Interviewer: The target is a zinc finger CGNR domain-containing protein from Bacillales.

Target sequence: MEYYNELWFSFTFDLLNSYDPYYEEPERLDSPEQLNNLLQKYGVLCDETVALKELTAVRAYRDRLRDLIISGSDEQLGEFLTESELRSPLRPRLNAQGDGNFRYVYNPPDKNTGSLADRILAVCSRTLGRELTLYGRPRLKVCVSDPCREIFSDHSKNGLQRFCSKRCSTRYHVKKHRESQ

Starting nanobody: QVQLVESGGSLVQPGGSLRLSCAASGRSIRIYDMGWFRQAPGKEREFVAAIRGGSGTTNYADSAKGRFTLSRDNTKNTVYLQMNSLKPDDTAVYYCAAELYAANPRVPEFYEYWGQGTQVTVSS

In silico complex, binder last:
């Protein structure tokens, strides 16, 4: 049983959604400082200087992963996540919980295993791998309220969530009502 | 780790054809961006062609369009560059490159893995 890292979950989905055509300025990682702010917000690999080349690589990763989630096969997605983590692997730790239970905990890759971008990729790939194994591919979704393309994980009881937010749900249903008239 | 080995470079006459191969090992290239670059003596390495991982979308340099065709065979873990209508200006060492997530497939600095190159010489 693997420890569920809620900070890595939030970081990963904020990274995936750092580009969205719904926003007036759709690219939200325009500078190394903005990427650093995102890393600091969640305490992910935040001891390092973010160079322009790292920003460029992280945006390329995000774009590729979004494409695979939106239109790739399950096999392509699984291969990409596997290869991303193998480039700069995390290491499992088996931690006692103090009550007789044990959990696997994954630490970020060491600095000497790859670039900052590669290590960010490993964190995100582990996080998405956990979502896919716990909830399944159908719960990794793209918001259907045009023009929104936010990616979310549906943790609802029934698995029927279609929108990333109430705002997107409202926009969709108002549009549908108009089209039926 | 991805290891790349180019082959098929040789001496050909102008107007001739040549097929370069880039065999990959260590990992499947199915989801990797794969690129061909070339370097003539005294010049910088320049983009020739690339194929996106996953989607298979191809990109060609203007000098290659209509003459060169890039293809990928996932069962052989190999990419091919079919070069037709060769010109003396095509003389160079041709390099295969691979990257999981190249930000710009035309820019050599975005590729992590490189082969050793294969020499193509076009002369009468």
């Amino acid at each position: 049983m693997e420890y569920y890292n809620e900070l890595w979950f939030s970081f990963t989905f904020d990274l995936l959604n750092s580009y969205d055509p719904y926003y007036e300025e759709p690219e939200r990682l325009d500078s190394p400082e903005q990427l650093n702010n995102l890393l600091q917000k969640y305490g992910v690999l935040c001891d390092e200087t973010v160079a322009l080349k790292e920003l460029t690589a992280v945006r390329a990763y995000r774009d590729r992963l979004r494409d695979l989630i939106i239109s790739g096969s399950d096999e392509q997605l699984g291969e990409f996540l596997t290869e991303s983590e193998l480039r700069s692997p995390l290491r499992p730790r088996l931690n006692a919980q103090g009550d007789g239970n044990f959990r696997y905990v994954y630490n970020p890759p060491d600095k000497n295993t790859g670039s900052l971008a590669d290590r960010i990729l490993a964190v995100c790939s582990r996080t998405l791998g956990r979502e896919l194994t716990l909830y399944g591919r159908p719960r990794l979704k793209v918001c259907v309220s045009d023009p929104c393309r936010e990616i979310f994980s549906d943790h609802s009881k029934n698995g029927l969530q279609r929108f990333c937010s109430k705002r997107c749900s409202t926009r969709y249903h108002v549009k549908k009502h108009r089209e039926s008239q | 780790q991805v290891q790349l080995v180019e082959s098929g470079g040789s001496l050909v006459q102008p107007g001739g054809s040549l097929r370069l191969s880039c065999a990959a090992s260590g990992r499947s290239i199915r989801i990797y961006d794969m690129g061909w670059f070339r370097q003539a003596p005294g010049k910088e390495r320049e983009f020739v062609a690339a194929i996106r991982g996953g989607s298979g979308t191809t990109n060609y340099a203007d000098s290659a369009k209509g003459r060169f065709t890039l293809s990928r065979d996932n069962t052989k873990n190999t990419v091919y560059l079919q070069m037709n209508s060769l010109k003396p200006d095509d003389t160079a060492v041709y390099y295969c490159a691979a990257e999981l997530y190249a930000a710009n497939p035309r820019v050599p600095e975005f590729y992590e893995y490189w082969g050793q190159g294969t020499q193509v010489t076009v002369s009468s």

All structures and binding effects discussed here are inferred by computation, not measured.

With each chain numbered sequentially, what does G54->V/Y101->M/P105->I/E112->A do for the nanobody?

Designer: It is predicted to be beneficial and becomes the template, the design that further mutations build on. V54 keeps a backbone hydrogen bond to target Q76 and adds packing against R64 and L68. M101 retains target A60 and Y61 and gains R64, giving up A57, L121 and a hydrogen bond to D118. Binder position 105 stays out of steady contact, and 112 still only grazes target R87. The new nonpolar packing may help, but no single mutation can be credited.

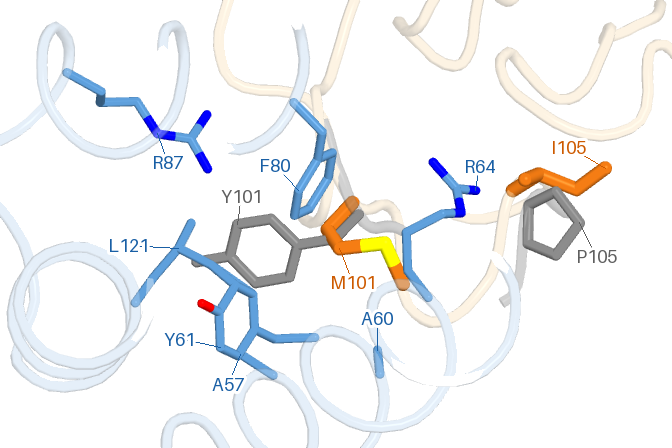
Y101->M/P105->I, with old side chains gray, new ones orange and target residues, including A60, Y61 and R64, blue. The close-ups each come from a single predicted structure, whose polar contacts are dashed; the text follows the consensus of the predictions, so the two can differ.

Interviewer: What about I31->H in CDR1?

Designer: That is predicted to be deleterious, so the template stays. Isoleucine rests against target E79 and E83, whereas histidine finds no lasting contact and the nanobody sits differently. A polar ring may fit poorly against the carbon portions of those glutamates.

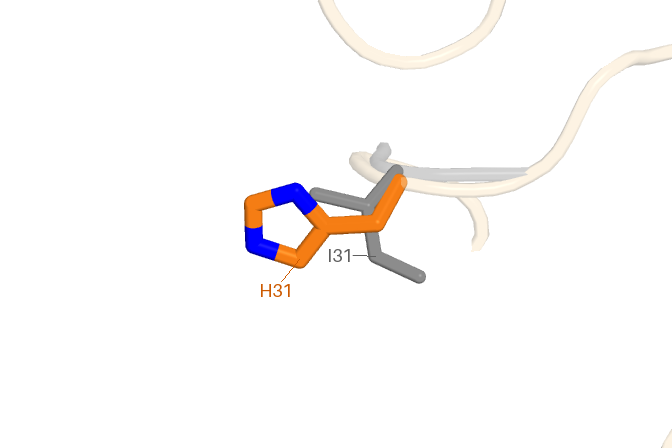
I31->H, with the old binder laid onto the new pose.

Interviewer: And its neighbor, Y32->G?

Designer: The prediction is strongly deleterious. Tyrosine both packs against target E83 and hydrogen-bonds to it. Glycine has no side chain for either job, which may be why the variant cannot be placed reliably.

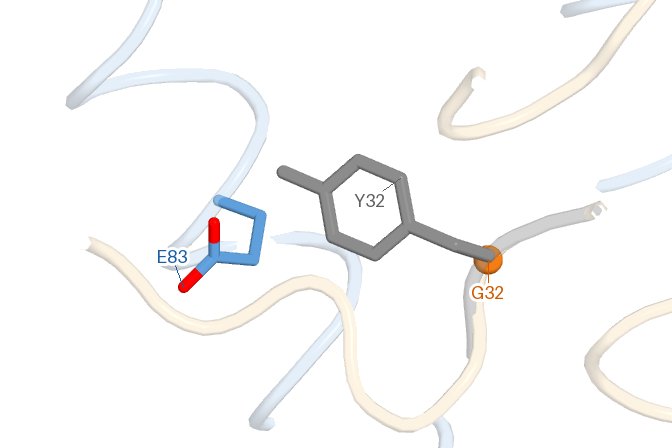
Y32->G with target E83, the variant laid onto the earlier pose.

Interviewer: How does D33->G fare?

Designer: It too is predicted to be strongly deleterious. The aspartate forms a salt bridge with target R64, and without it the binding arrangement is uncertain. That suggests the charge pairing matters, although glycine could also loosen the loop.

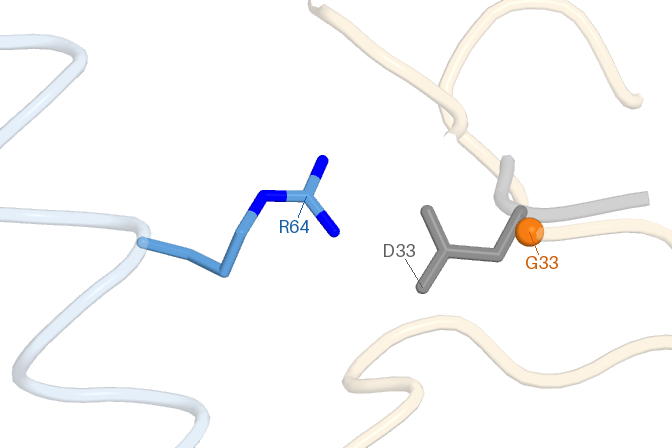
D33->G with target R64.

Interviewer: What happens with T58->I in CDR2?

Designer: It is predicted to be neutral and is not kept. Neither side chain steadily touches the target, so the added hydrophobicity has no evident partner. Elsewhere, binder L100 loses contact with target S84, at no apparent cost.

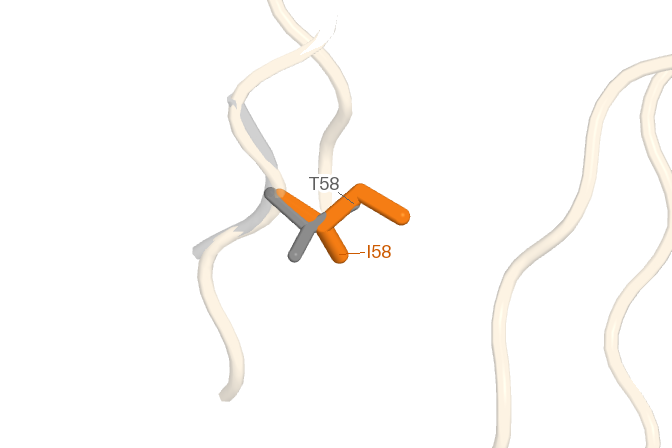
T58->I on the binder.

Interviewer: What does I31->T do?

Designer: A strongly deleterious effect is predicted. The template's packing against target E79 and E83 gives way to an unresolved pose. Threonine branches like isoleucine but is smaller and polar, so branching alone seems insufficient.

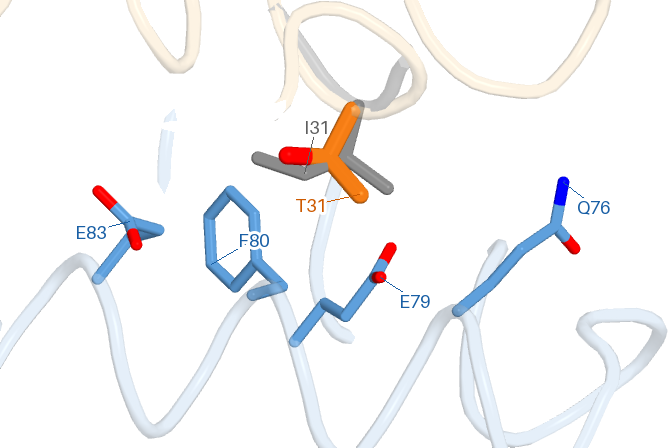
I31->T with target Q76, E79, F80 and E83, the variant laid onto the earlier pose.

Interviewer: And Y113->H in CDR3?

Designer: This round comes out deleterious in the predictions. Tyrosine just brushes target R87, and the smaller histidine makes no steady contact. So marginal an interaction does not fully explain the loss.

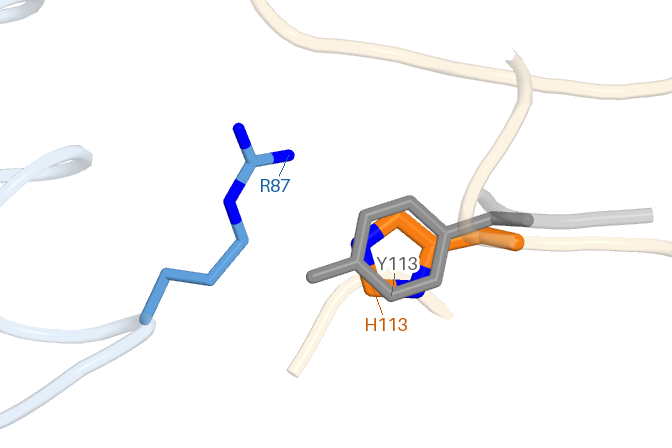
Y113->H with target R87.

Interviewer: How about Y111->W?

Designer: It is predicted to be beneficial and joins the template. Neither ring holds a contact with the target, but binder L100 gains packing against target R87, and binder F110 against target K53. The larger ring may act indirectly, by adjusting how CDR3 sits.

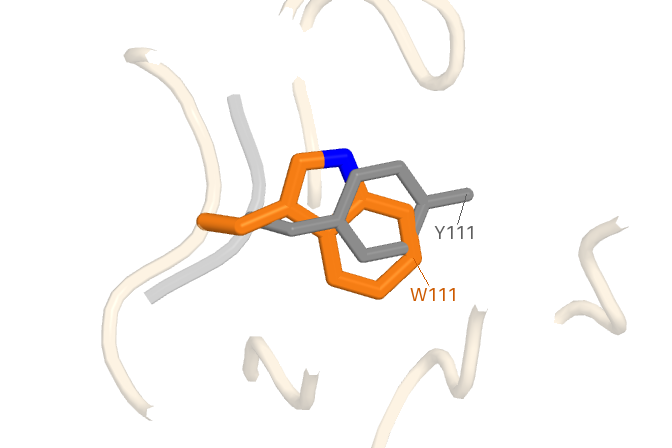
Y111->W on the binder.

Interviewer: What comes of R30->K/E99->I/F110->H/Y113->K?

Designer: Together they are predicted to be strongly deleterious, with no dependable pose. In the template, R30 forms a salt bridge with target E79, while E99 pairs with target R87 and hydrogen-bonds to Y61. Binder F110 lies against target K53 and T56, and Y113 skims target R87. Isoleucine cannot replace E99's polar interactions, a plausible cause, but the other mutations may contribute.

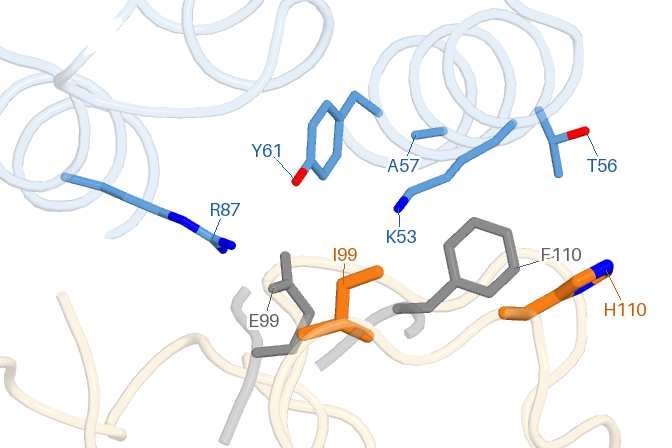
E99->I/F110->H with target K53, T56, A57, Y61 and R87.

Interviewer: And S55->G in CDR2?

Designer: The predicted effect is beneficial, so it is carried forward. Neither residue steadily touches the target, leaving the gain unexplained by contacts. Glycine might allow a more comfortable turn beside binder V54.

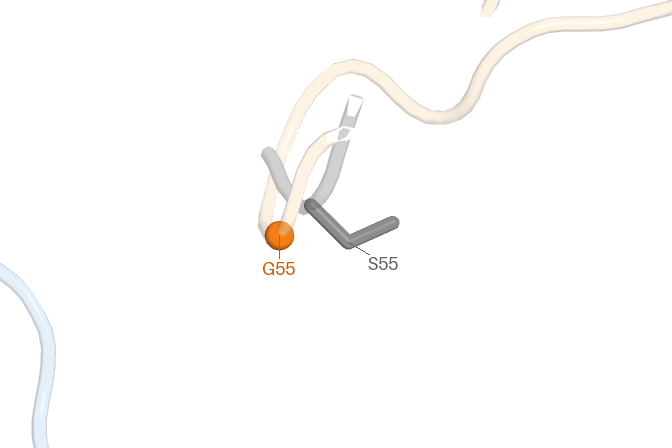
S55->G on the binder.

Interviewer: What does S28->Y bring?

Designer: It is predicted to be deleterious. Serine's hydrogen bond to target E79 is exchanged for tyrosine packing against E79, T82 and E83. Meanwhile, binder R30 loses its packing on target E79, binder I31 its contact with target Q76, and binder E99 its hydrogen bond to target Y61. The bulky ring appears to gain contact at the expense of the surrounding fit.

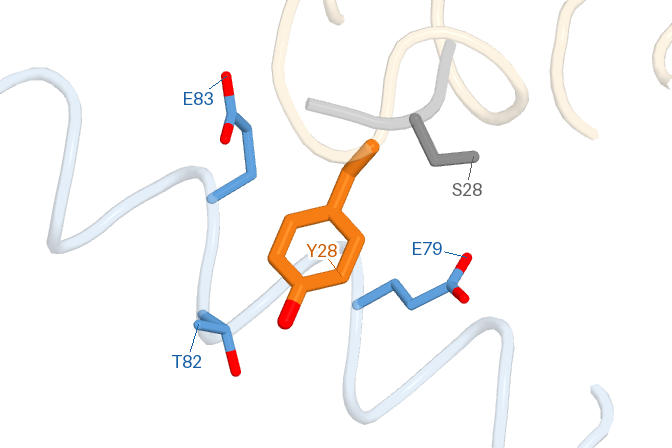
S28->Y with target E79, T82 and E83.

Interviewer: How does R27->K/R30->P/I31->A/E99->Y compare with the template?

Designer: Strongly deleterious is the prediction, and no trustworthy placement emerges. The template's R27 and R30 form salt bridges with target E83 and E79, respectively. Its I31 nestles against target Q76, E79 and F80, and its E99 engages target Y61 and R87. Lysine preserves a charge, but proline and tyrosine each remove one and alanine trims the packing. Their shares of the damage cannot be separated.

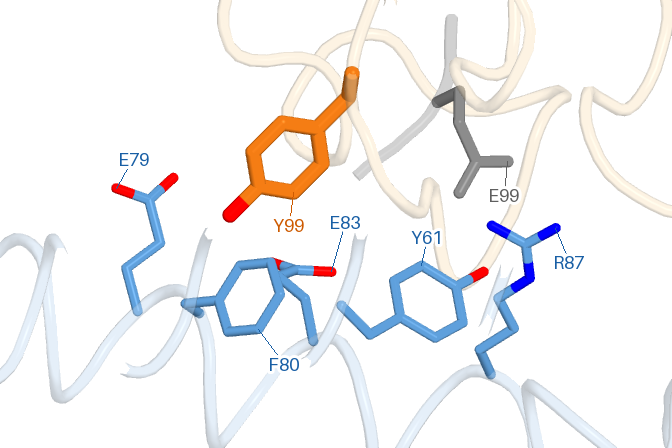
E99->Y with target Y61, E79, F80, E83 and R87.

Interviewer: And R27->W alone?

Designer: That is predicted to be deleterious. Arginine lies along target E83 and L86 and pairs its charge with E83, whereas tryptophan hardly reaches E83. Aromatic bulk seems a poor substitute for a long, flexible, positive side chain here.

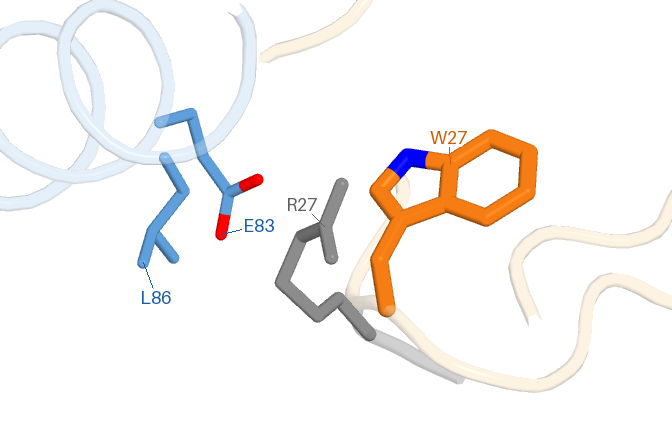
R27->W with target E83 and L86.

Interviewer: What about I31->A by itself?

Designer: Its predicted effect is strongly deleterious. Of isoleucine's target partners Q76, E79 and F80, alanine keeps only E79. Binder E99 also ends up near target D118, bringing two negative charges together. With the histidine and threonine rounds, this suggests position 31 needs a sizeable aliphatic side chain.

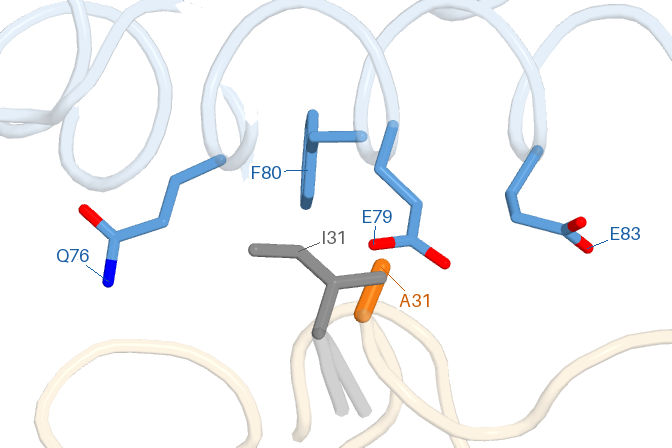
I31->A with target Q76, E79, F80 and E83.

Interviewer: What follows from R27->G/Y32->T/D33->G/F110->L?

Designer: The set is predicted to be strongly deleterious, leaving the pose in doubt. It removes the side chains that form salt bridges with target E83 and R64, the tyrosine that engages E83, and the ring against target K53 and T56. D33->G already has a large predicted cost alone, so this says little about leucine at 110.

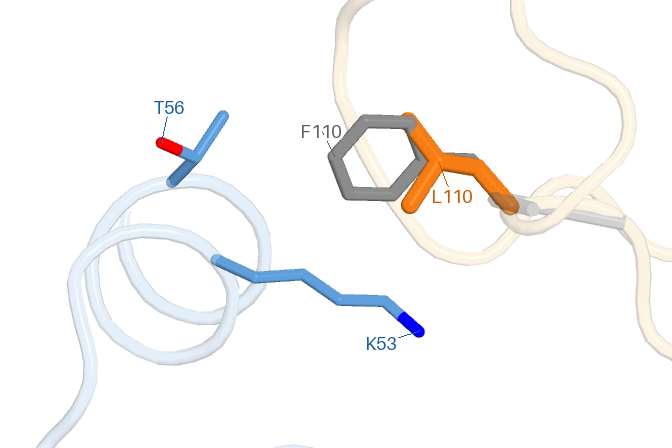
F110->L with target K53 and T56, the variant laid onto the earlier pose.

Interviewer: And R30->F/I31->V/L100->F/M101->I?

Designer: These are predicted to be strongly deleterious as a group. F30 packs against target E75, Q76 and E79 but loses the salt bridge, and V31 no longer reaches target Q76. F100 keeps target F80, E83, S84 and R87 and adds L121, but loses the backbone hydrogen bond to R64. I101 trades target A60 for F80. Elsewhere, binder R27 stops packing on target E83, and binder E99 loses its bonds to target Y61 and R87. The new hydrophobic contacts apparently cannot repay the lost polar ones.

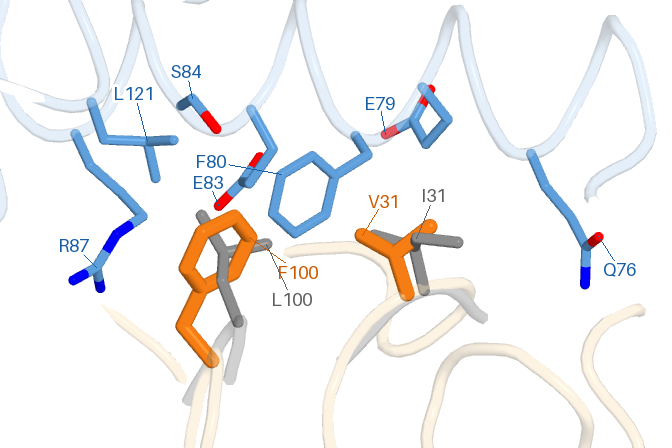
I31->V/L100->F with target residues including Q76, F80, R87 and L121.

Interviewer: How about S28->N/R52->Y/A103->E/F110->Y?

Designer: This round is predicted to be strongly deleterious, without a convincing pose. In the template, S28 hydrogen-bonds to target E79, A103 touches target T56, and F110 covers target K53 and T56. Replacing binder R52 removes a positive charge near target R64, but any relief is outweighed. Larger or more polar residues may crowd the T56 patch, though no mutation is isolated.

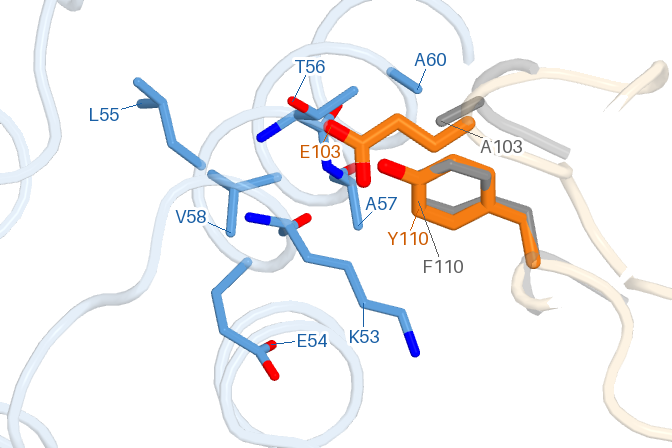
A103->E/F110->Y with target residues including K53, T56 and A57, the variant laid onto the earlier pose.

Interviewer: Which design is best overall?

Designer: The template carrying G54->V/S55->G/Y101->M/P105->I/Y111->W/E112->A. Relative to the start, these are predicted to be strongly beneficial together, and the interface is modelled with confidence.

Final sequence: QVQLVESGGSLVQPGGSLRLSCAASGRSIRIYDMGWFRQAPGKEREFVAAIRGVGGTTNYADSAKGRFTLSRDNTKNTVYLQMNSLKPDDTAVYYCAAELMAANIRVPEFWAYWGQGTQVTVSS

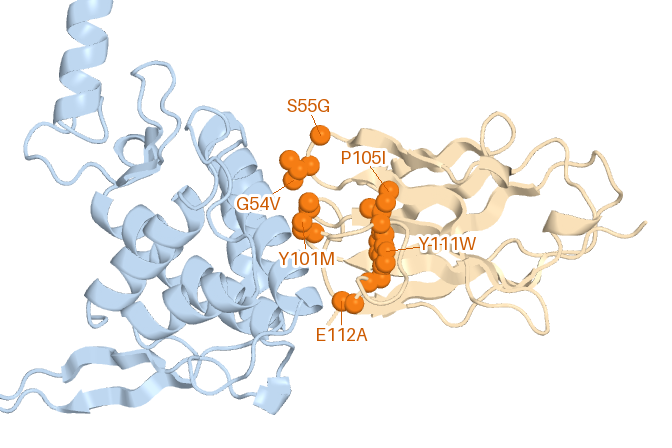
The whole final complex, with the target pale blue, the binder pale orange and side chains that differ from the start as orange spheres.

Interviewer: What does this target want from a binder?

Designer: The predictions favor matched charges around well-fitted nonpolar side chains on its helices. Binder R27 and R30 meet target E83 and E79, while binder D33 and E99 meet target R64 and R87. In CDR1, they also favor isoleucine at 31, tyrosine at 32 and a small hydrogen-bonding serine at 28. Binder V54, L100, M101 and F110 supply further packing, though their individual contributions are not isolated. G55 and W111 seem to help indirectly, and tyrosine is preferred to histidine at 113. The predictions argue against shrinking position 31 or making it polar, putting glycine at 32 or 33, adding bulky rings at 27 or 28, and trading salt bridges for hydrophobic contact.